Student: What is the target, and where is its site?

Tutor: It is YcnE, a putative monooxygenase from Bacillota. The site spans helices, strands and a loop, with both hydrophobic and polar residues.

Student: Here is the target sequence: MITIIAKFNVLNGSVDEFKKCAVNVVRDTRKEKGNLAYKIYQSREDATKFTFIEEWLNDTAIEQHNNAKHFLQFLEDIKPLTEGDVQIEQLIKVPSVFC

The starting binder is this nanobody: EVQLLESGGGLVQPGGSLRLSCAASGFTSGTTLDSWVRQAPGKGPEWVSGISGSGGSTYYADSVQGRFTISRDNSKNTLYLQMNSLRAEDTAVYYCARVTPYVLLRGSVGGNIVSRGQGTLVTVSS

In silico complex, binder last:
Amino acid sequence: MITIIAKFNVLNGSVDEFKKCAVNVVRDTRKEKGNLAYKIYQSREDATKFTFIEEWLNDTAIEQHNNAKHFLQFLEDIKPLTEGDVQIEQLIKVPSVFC
Amino acid sequence: EVQLLESGGGLVQPGGSLRLSCAASGFTSGTTLDSWVRQAPGKGPEWVSGISGSGGSTYYADSVQGRFTISRDNSKNTLYLQMNSLRAEDTAVYYCARVTPYVLLRGSVGGNIVSRGQGTLVTVSS
């Protein structure tokens, strides 16, 4: 199980349109068999900052997502709405039995 | 396991042409954005071009638009880069790579490279 954090910087004036795009990609991504969770969050401190928190079964599931039409369409749609690089981190859960 | 092997590099004069090939053992066509990435001496990696798995969509960095052509032969699991009108600034080690689609937003490779080969050197010099 792999957790992905993906952070986007949205241009001023584009927040509402970005939300519409994000809701659509969330809906379609949740249909992928290897997706365990896929959620979009807006920063409480800066309304232009958005974070996807994603959970995937394995690397194969992530690879299939990265090639999915709905994901690639999402990237095209948000290109004019965002700026800077997407900040991405992949995480594995620390087992609770280690403590 | 995917193995990527580049070939076709060499010395070429400015204005010349070169064709790079990438053979992939177990390369999964149609499932990733397959790309060429280059690294000039003393510089970070630069994404050059990408192609969808079907071969229906091609993408280019502004620095190479109109001069380079990416293609793929899925029957041979081979990725190609035709480089025309070469310039001194095209001198680099060229890698074939499997990348995340986030490269399409900004052209930056950063943490977007999933896998790459060992590279093939292209030198553009008189």
């Amino acid at each position: 199980m792999i957790t992905i954090i993906a952070k986007f910087n949205v241009l001023n004036g584009s927040v509402d349109e970005f939300k519409k795009c994000a809701v659509n990609v969330v809906r379609d991504t949740r249909k992928e068999k290897g997706n365990l969770a896929y959620k979009i969050y807006q920063s409480r401190e800066d309304a232009t900052k958005f974070t996807f928190i994603e959970e995937w079964l394995n690397d194969t599931a992530i690879e299939q997502h990265n090639n999915a039409k709905h994901f690639l369409q999402f990237l095209e749609d948000i290109k004019p709405l965002t700026e800077g690089d997407v900040q991405i981190e992949q995480l594995i859960k620390v087992p609770s039995v280690f403590c | 396991e995917v193995q990527l092997l580049e070939s076709g590099g060499g010395l070429v004069q400015p204005g010349g042409s070169l064709r790079l090939s990438c053979a992939a053992s177990g390369f999964t066509s149609g499932t990733t954005l397959d790309s060429w990435v280059r690294q000039a001496p003393g510089k970070g990696p630069e994404w050059v071009s990408g192609i969808s798995g079907s071969g229906g969509s091609t993408y280019y960095a502004d620095s190479v638009q109109g001069r380079f052509t990416i293609s793929r032969d899925n029957s041979k699991n081979t990725l190609y880069l035709q480089m025309n009108s070469l310039r001194a600034e095209d001198t680099a080690v060229y890698y074939c790579a499997r990348v995340t689609p986030y490269v399409l937003l900004r052209g930056s490779v950063g943490g977007n490279i999933v896998s790459r080969g060992q590279g093939t050197l292209v030198t553009v010099s008189s």

How do they meet?

Tutor: Every structure and binding outcome here is a prediction from a modelled interface, not a measurement. Numbering is sequential along each chain, without an antibody scheme. The binder's CDR3 loop lies against a largely hydrophobic patch, while CDR1 touches the target's Glu63 and Asn67. The starting design is our initial running best.

Student: What does Gly55Ser do in the binder's CDR2?

Tutor: Predicted affinity is about unchanged. Neither residue holds a steady target contact. The binder's Ser54 gains a hydrogen bond to the backbone of target Asn67, and its Pro101 reaches target Leu75, without evident benefit. The substitution is not kept.

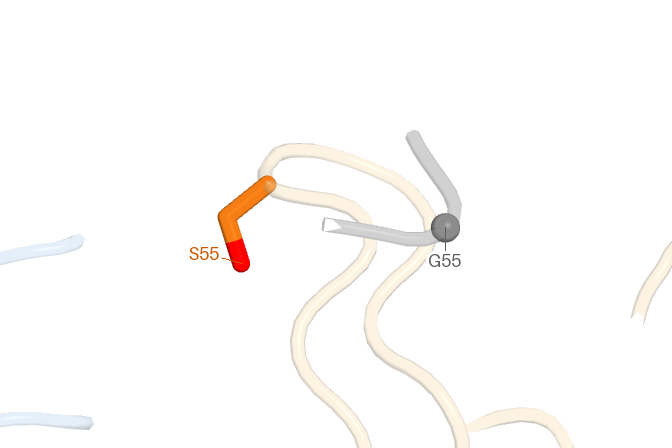
Gly55Ser, with the old binder overlaid on the new pose, the old residue gray and the new orange; target residues, otherwise blue, are too distant to appear. Dashes in these pictures mark polar contacts in a single prediction; the text counts only contacts that most of the models share.

Student: And Tyr102Ile, in CDR3?

Tutor: This candidate is a poorer predicted binder. Tyrosine nestles among the target's Phe8, Phe71, Leu75, Val86 and Ile88, whereas the isoleucine version cannot be placed reliably. A short, branched side chain probably cannot span the patch as the ring does.

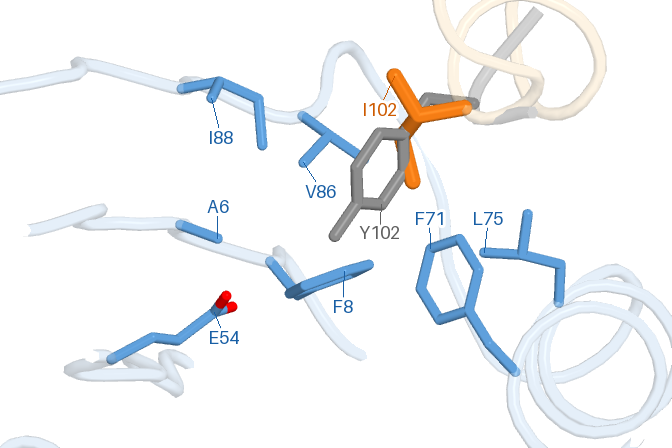
Tyr102Ile beside target Phe8, Phe71, Leu75, Val86 and Ile88.

Student: What about Leu105Ile in the same loop?

Tutor: Predicted affinity decreases. Leucine rests against the target's helical Leu75, Ile78 and Lys79; with isoleucine, the pose is uncertain. Both are hydrophobic and equal in size, so where the side chain branches may matter.

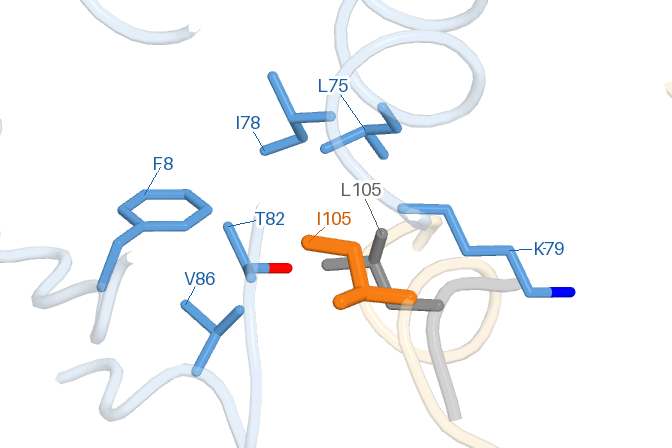
Leu105Ile beside target Leu75, Ile78 and Lys79.

Student: Suppose Tyr59Arg in CDR2 comes with Tyr102Pro?

Tutor: The modelled interface deteriorates, and no dependable arrangement emerges. The binder's Tyr59 has no steady contact to lose, while proline removes the well-packed ring at 102 and constrains the backbone. That is a plausible cause, but the two effects are not separated.

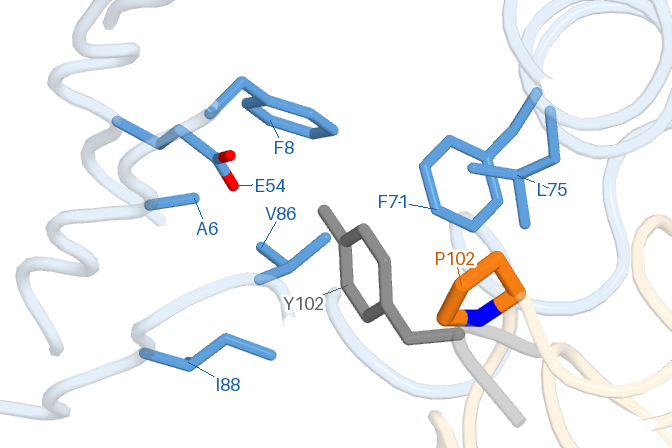
Tyr102Pro overlaid on the earlier pose, near target Phe8, Phe71 and Ile88.

Student: How does Arg106Thr fare in CDR3?

Tutor: It makes a poorer predicted binder. Arginine hydrogen-bonds to Thr82 and the Gly84 backbone in the target's loop, and lies against that loop's Glu83. The threonine candidate has no trustworthy pose, perhaps because it lacks arginine's reach. The starting design remains the running best.

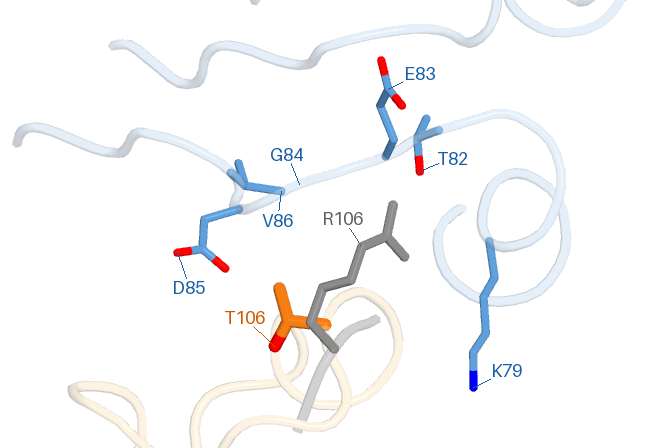
Arg106Thr beside target Thr82, Glu83 and Gly84.

Student: What happens with Thr31Met in CDR1?

Tutor: Predicted affinity increases, and this becomes the running best. Threonine makes a backbone hydrogen bond to target Asn67; methionine instead settles against the target's Ile4, Ile62, Ile88 and Gln90. Its long, flexible, nonpolar side chain seems suited to those isoleucines. The pose also shifts, adding backbone hydrogen bonds from binder Gly30 to target Asp59 and Asn66, and from binder Gly53 to target Glu63.

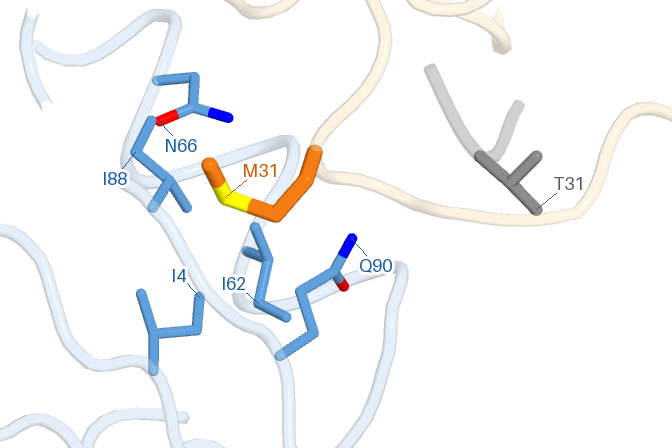
Thr31Met, with the old binder overlaid on the new pose, near target Ile4, Ile62, Ile88 and Gln90.

Student: And Gly30Ser next door?

Tutor: Predicted affinity falls. Glycine's backbone bonds to the target's Asp59 and Asn66, but with serine the binder's placement is unclear. This close approach may depend on glycine's small size or backbone freedom.

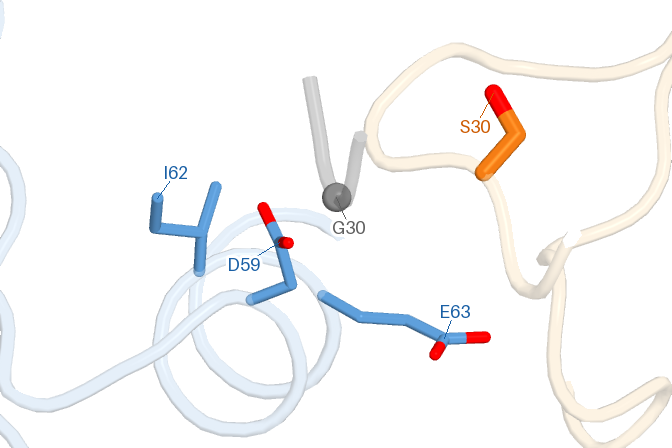
Gly30Ser overlaid on the earlier pose, near target Asp59, Ile62 and Glu63.

Student: What of Tyr59Ser with Leu104His, in CDR2 and CDR3?

Tutor: The candidate is a comparable predicted binder, and neither substitution is kept. In the running best, binder Tyr59 now hydrogen-bonds to target Asn67 and touches target Leu72; serine does neither. Binder Leu104 only grazes the target, as does histidine. The binder's Arg106 also loses hydrogen bonds to target Thr82 and Gly84. The contacts do not explain why these losses cost so little.

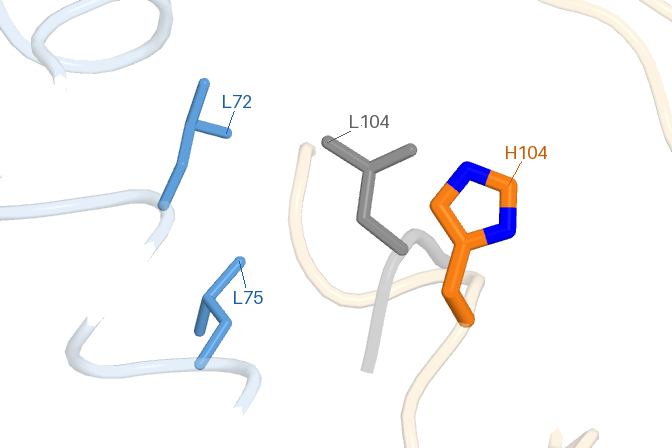
Leu104His beside target Leu72 and Leu75.

Student: How about Ser54Arg in CDR2 with Pro101Ile in CDR3?

Tutor: The modelled interface improves greatly, and both join Met31 in the running best. Arginine keeps serine's backbone hydrogen bond to target Glu63 and adds packing against it, bringing positive charge near an acidic surface. Isoleucine keeps proline's contact with target Asn66 and also reaches target Phe71, a suitable nonpolar partner. Elsewhere, binder Tyr102 gains target Ala6, and binder Arg106 bonds to the backbone of target Lys79. Neither substitution can be credited alone.

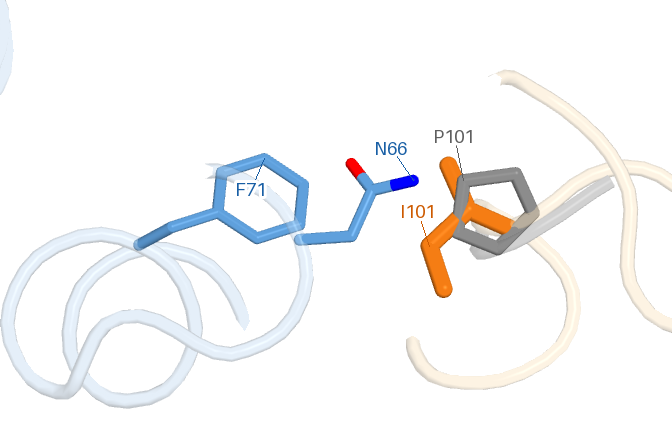
Pro101Ile beside target Asn66 and Phe71.

Student: What does Leu105Trp do to that design?

Tutor: Predicted affinity decreases. Tryptophan retains the target's Leu75 and Ile78, gives up its Lys79, and spreads to its Phe8, Gly84, Asp85 and Val86, with a hydrogen bond to its Thr82. Meanwhile, hydrogen bonds disappear between binder Arg54 and target Glu63, and between binder Arg106 and target Lys79. Accommodating the bulky ring may disturb the fit elsewhere.

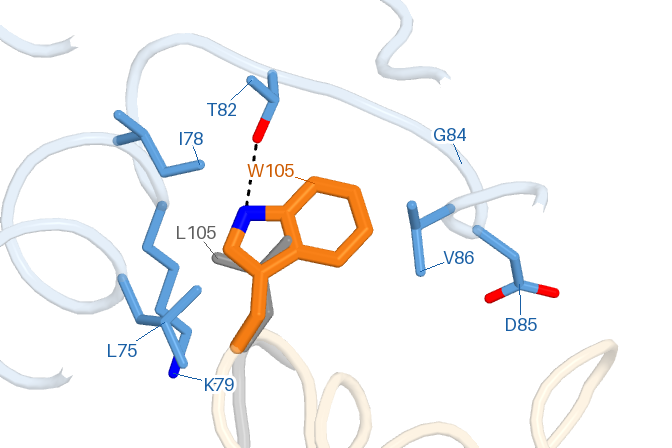
Leu105Trp beside target Leu75, Ile78, Thr82 and Val86.

Student: And Leu105Phe?

Tutor: This is also a poorer predicted binder than the running best. Phenylalanine keeps leucine's partners and adds target Val86, and binder Phe27 gains target Asp59. However, binder Ile101 loses target Phe71, and binder Tyr102 loses target Ala6. Again, added bulk seems to come at the neighbours' expense.

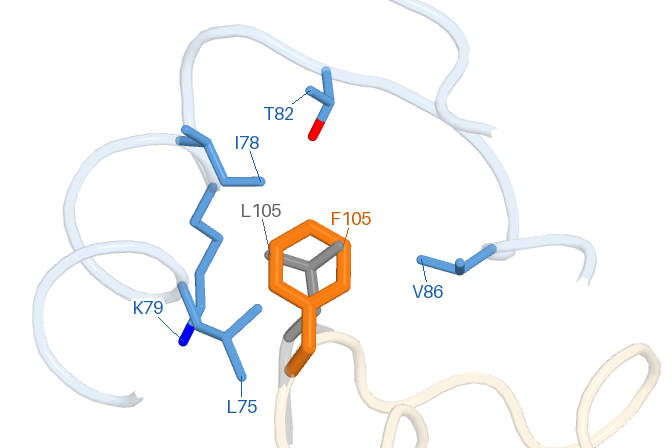
Leu105Phe beside target Leu75, Ile78, Lys79 and Val86.

Student: What follows from Ser29Ile in CDR1?

Tutor: Predicted affinity drops sharply. Serine hydrogen-bonds to Gln90 on a target strand, and the isoleucine candidate finds no convincing pose. Replacing a small hydroxyl-bearing side chain with a larger hydrocarbon probably removes that bond and may crowd the loop.

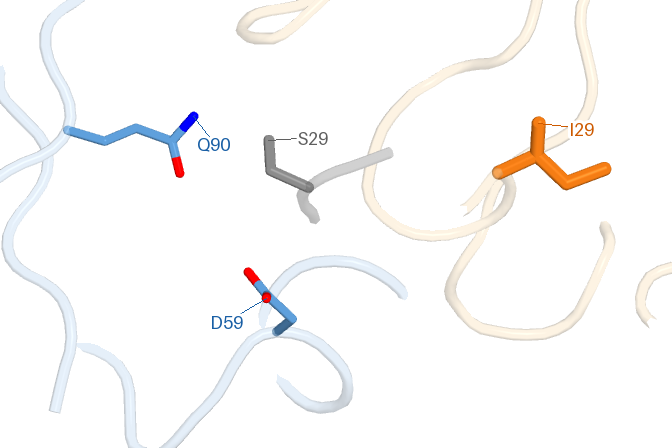
Ser29Ile overlaid on the earlier pose, near target Asp59 and Gln90.

Student: What about Met31Ser together with Gly107Glu in CDR3?

Tutor: The modelled interface deteriorates. Serine hydrogen-bonds to target Gln90 but gives up methionine's packing against the target's Ile4, Ile62 and Ile88. Binder position 107 has no lasting contact either way. Lost hydrophobic packing is the likelier explanation, though the glutamate could contribute.

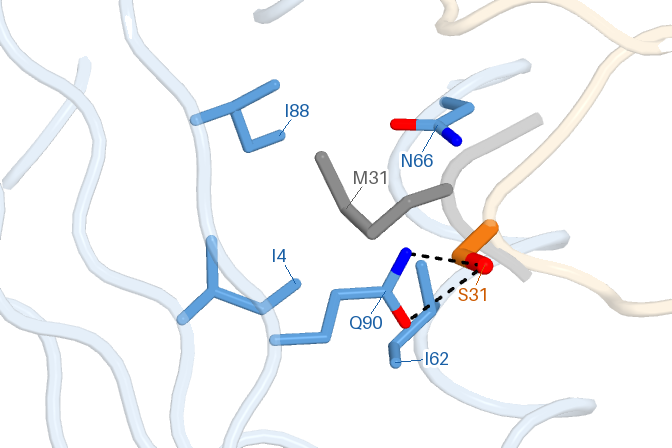
Met31Ser beside target Ile4, Ile62, Ile88 and Gln90.

Student: And Gly30Asn with Ile101Leu?

Tutor: That is a far poorer predicted binder, with no reliable placement. The pair alters both the glycine whose backbone bonds to target Asp59 and Asn66 and the isoleucine lying against target Asn66 and Phe71. Crowding in CDR1, changed branching in CDR3, or both could be responsible.

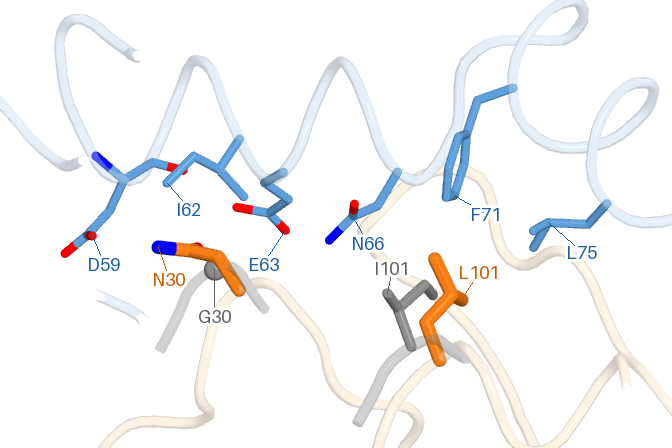
Gly30Asn and Ile101Leu near target Asp59, Ile62, Asn66 and Phe71.

Student: How does Gly53Val in CDR2 fare with Tyr102Leu?

Tutor: Predicted affinity decreases steeply. Valine, like glycine, only brushes target Glu63, which binder Ser52 now contacts. Leucine keeps the target's Val86 and Ile88 but loses its Ala6, Phe8, Phe71 and Leu75. This fits a need for a broad aromatic side chain at 102, although valine's share is unknown.

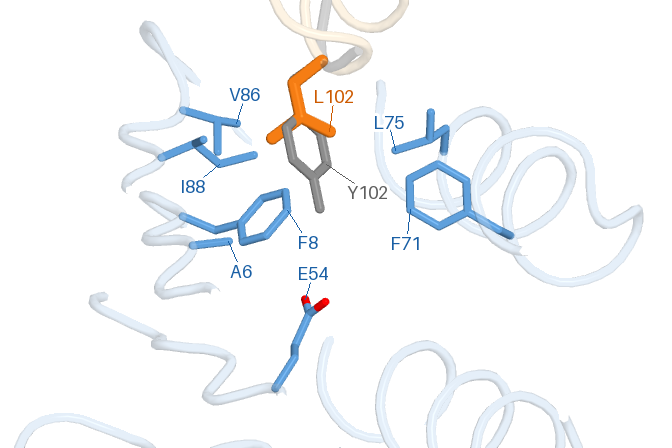
Tyr102Leu beside target Phe8, Phe71, Val86 and Ile88.

Student: What happens with Leu105Glu?

Tutor: The modelled interface deteriorates severely, leaving the pose unresolved. Leucine's packing against target Leu75, Ile78 and Lys79 is probably largely nonpolar, and burying a carboxylate there would be costly despite the nearby lysine.

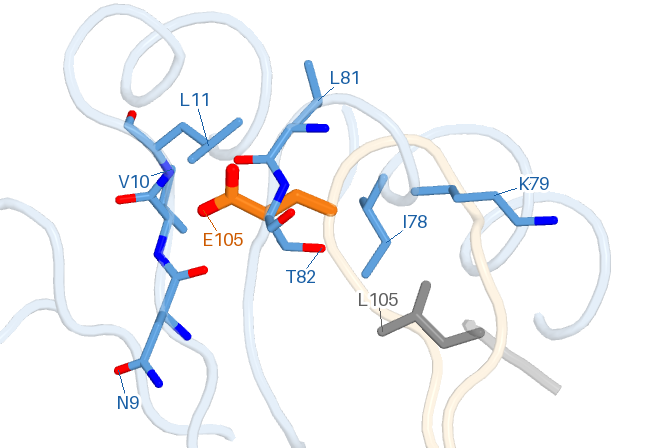
Leu105Glu overlaid on the earlier pose, near target Ile78, Lys79 and Thr82.

Student: What does Gly55Ser do on the present running best?

Tutor: It gives a better predicted binder and is carried forward. Glycine has no steady contact, but serine hydrogen-bonds to target Glu63 through both backbone and side chain. Binder Ser52 also packs against that glutamate, and binder Arg54 gains a salt bridge with target Asp59, although binder Tyr102 loses target Ala6. The same substitution is neutral in the starting design, so the intervening changes probably position CDR2 where the hydroxyl is useful.

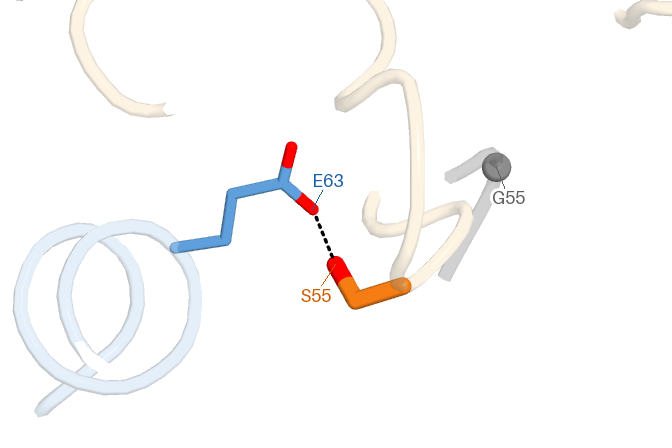
Gly55Ser, with the old binder overlaid on the new pose, beside target Glu63.

Student: And Ile101Leu with Val109Leu, both in CDR3?

Tutor: Predicted affinity decreases greatly. Beforehand, binder Ile101 touches target Asn66 and binder Val109 has no stable target contact; afterward, the complex cannot be modelled with confidence. Both candidates containing Ile101Leu fare badly, which casts suspicion on it, but neither isolates it.

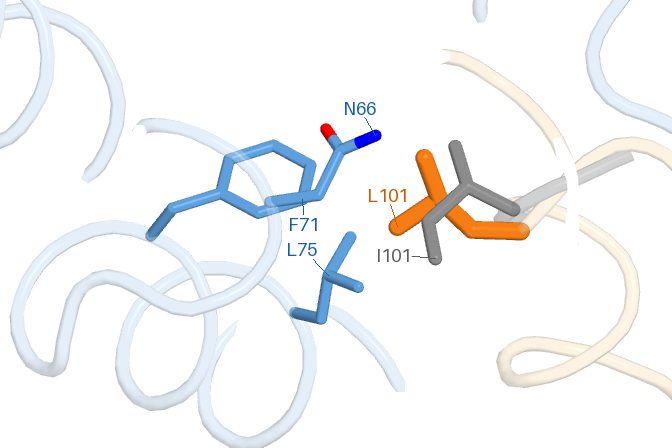
Ile101Leu beside target Asn66, Phe71 and Leu75.

Student: Which design is best overall?

Tutor: The one carrying Thr31Met, Ser54Arg, Gly55Ser and Pro101Ile. It is a far better predicted binder than the start, with a confidently modelled interface. Its sequence is: EVQLLESGGGLVQPGGSLRLSCAASGFTSGMTLDSWVRQAPGKGPEWVSGISGRSGSTYYADSVQGRFTISRDNSKNTLYLQMNSLRAEDTAVYYCARVTIYVLLRGSVGGNIVSRGQGTLVTVSS

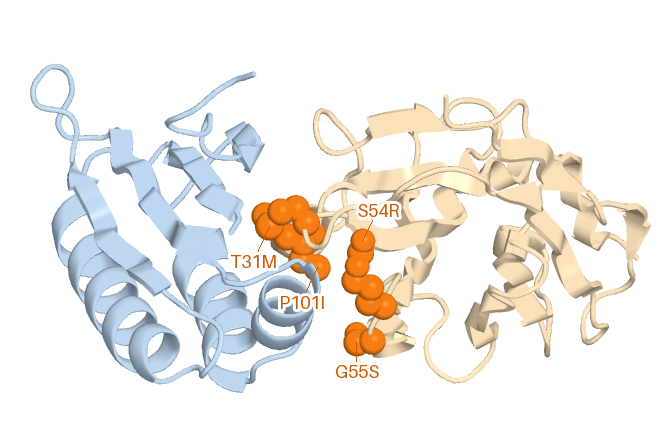
The whole final complex, with the target pale blue, the binder pale orange and side chains that differ from the start as orange spheres.

Student: So what does this target want from a binder?

Tutor: The predictions favor well-fitted hydrophobic side chains bordered by polar contacts. In CDR3, that means aromatic Tyr102 against the target's Phe8, Phe71 and their neighbours, Leu105 against the target's Leu75 and Ile78, and a long hydrogen-bond donor, Arg106, at the loop around target Thr82. In CDR1, they favor Met31 among the target's isoleucines, Gly30 for a close backbone approach, and small, polar Ser29 facing target Gln90. In CDR2, Arg54 and Ser55 supply positive charge and hydrogen bonds for the target's acidic Asp59 and Glu63, though the support for binder Arg54 is shared with binder Ile101.

They disfavor replacing the binder's ring at 102 with smaller aliphatic residues, introducing bulk, negative charge or different branching at 105, shortening 106, and enlarging 29 or 30. Candidates with serine at 31 or leucine at 101 also fare worse, although that evidence comes only from paired substitutions.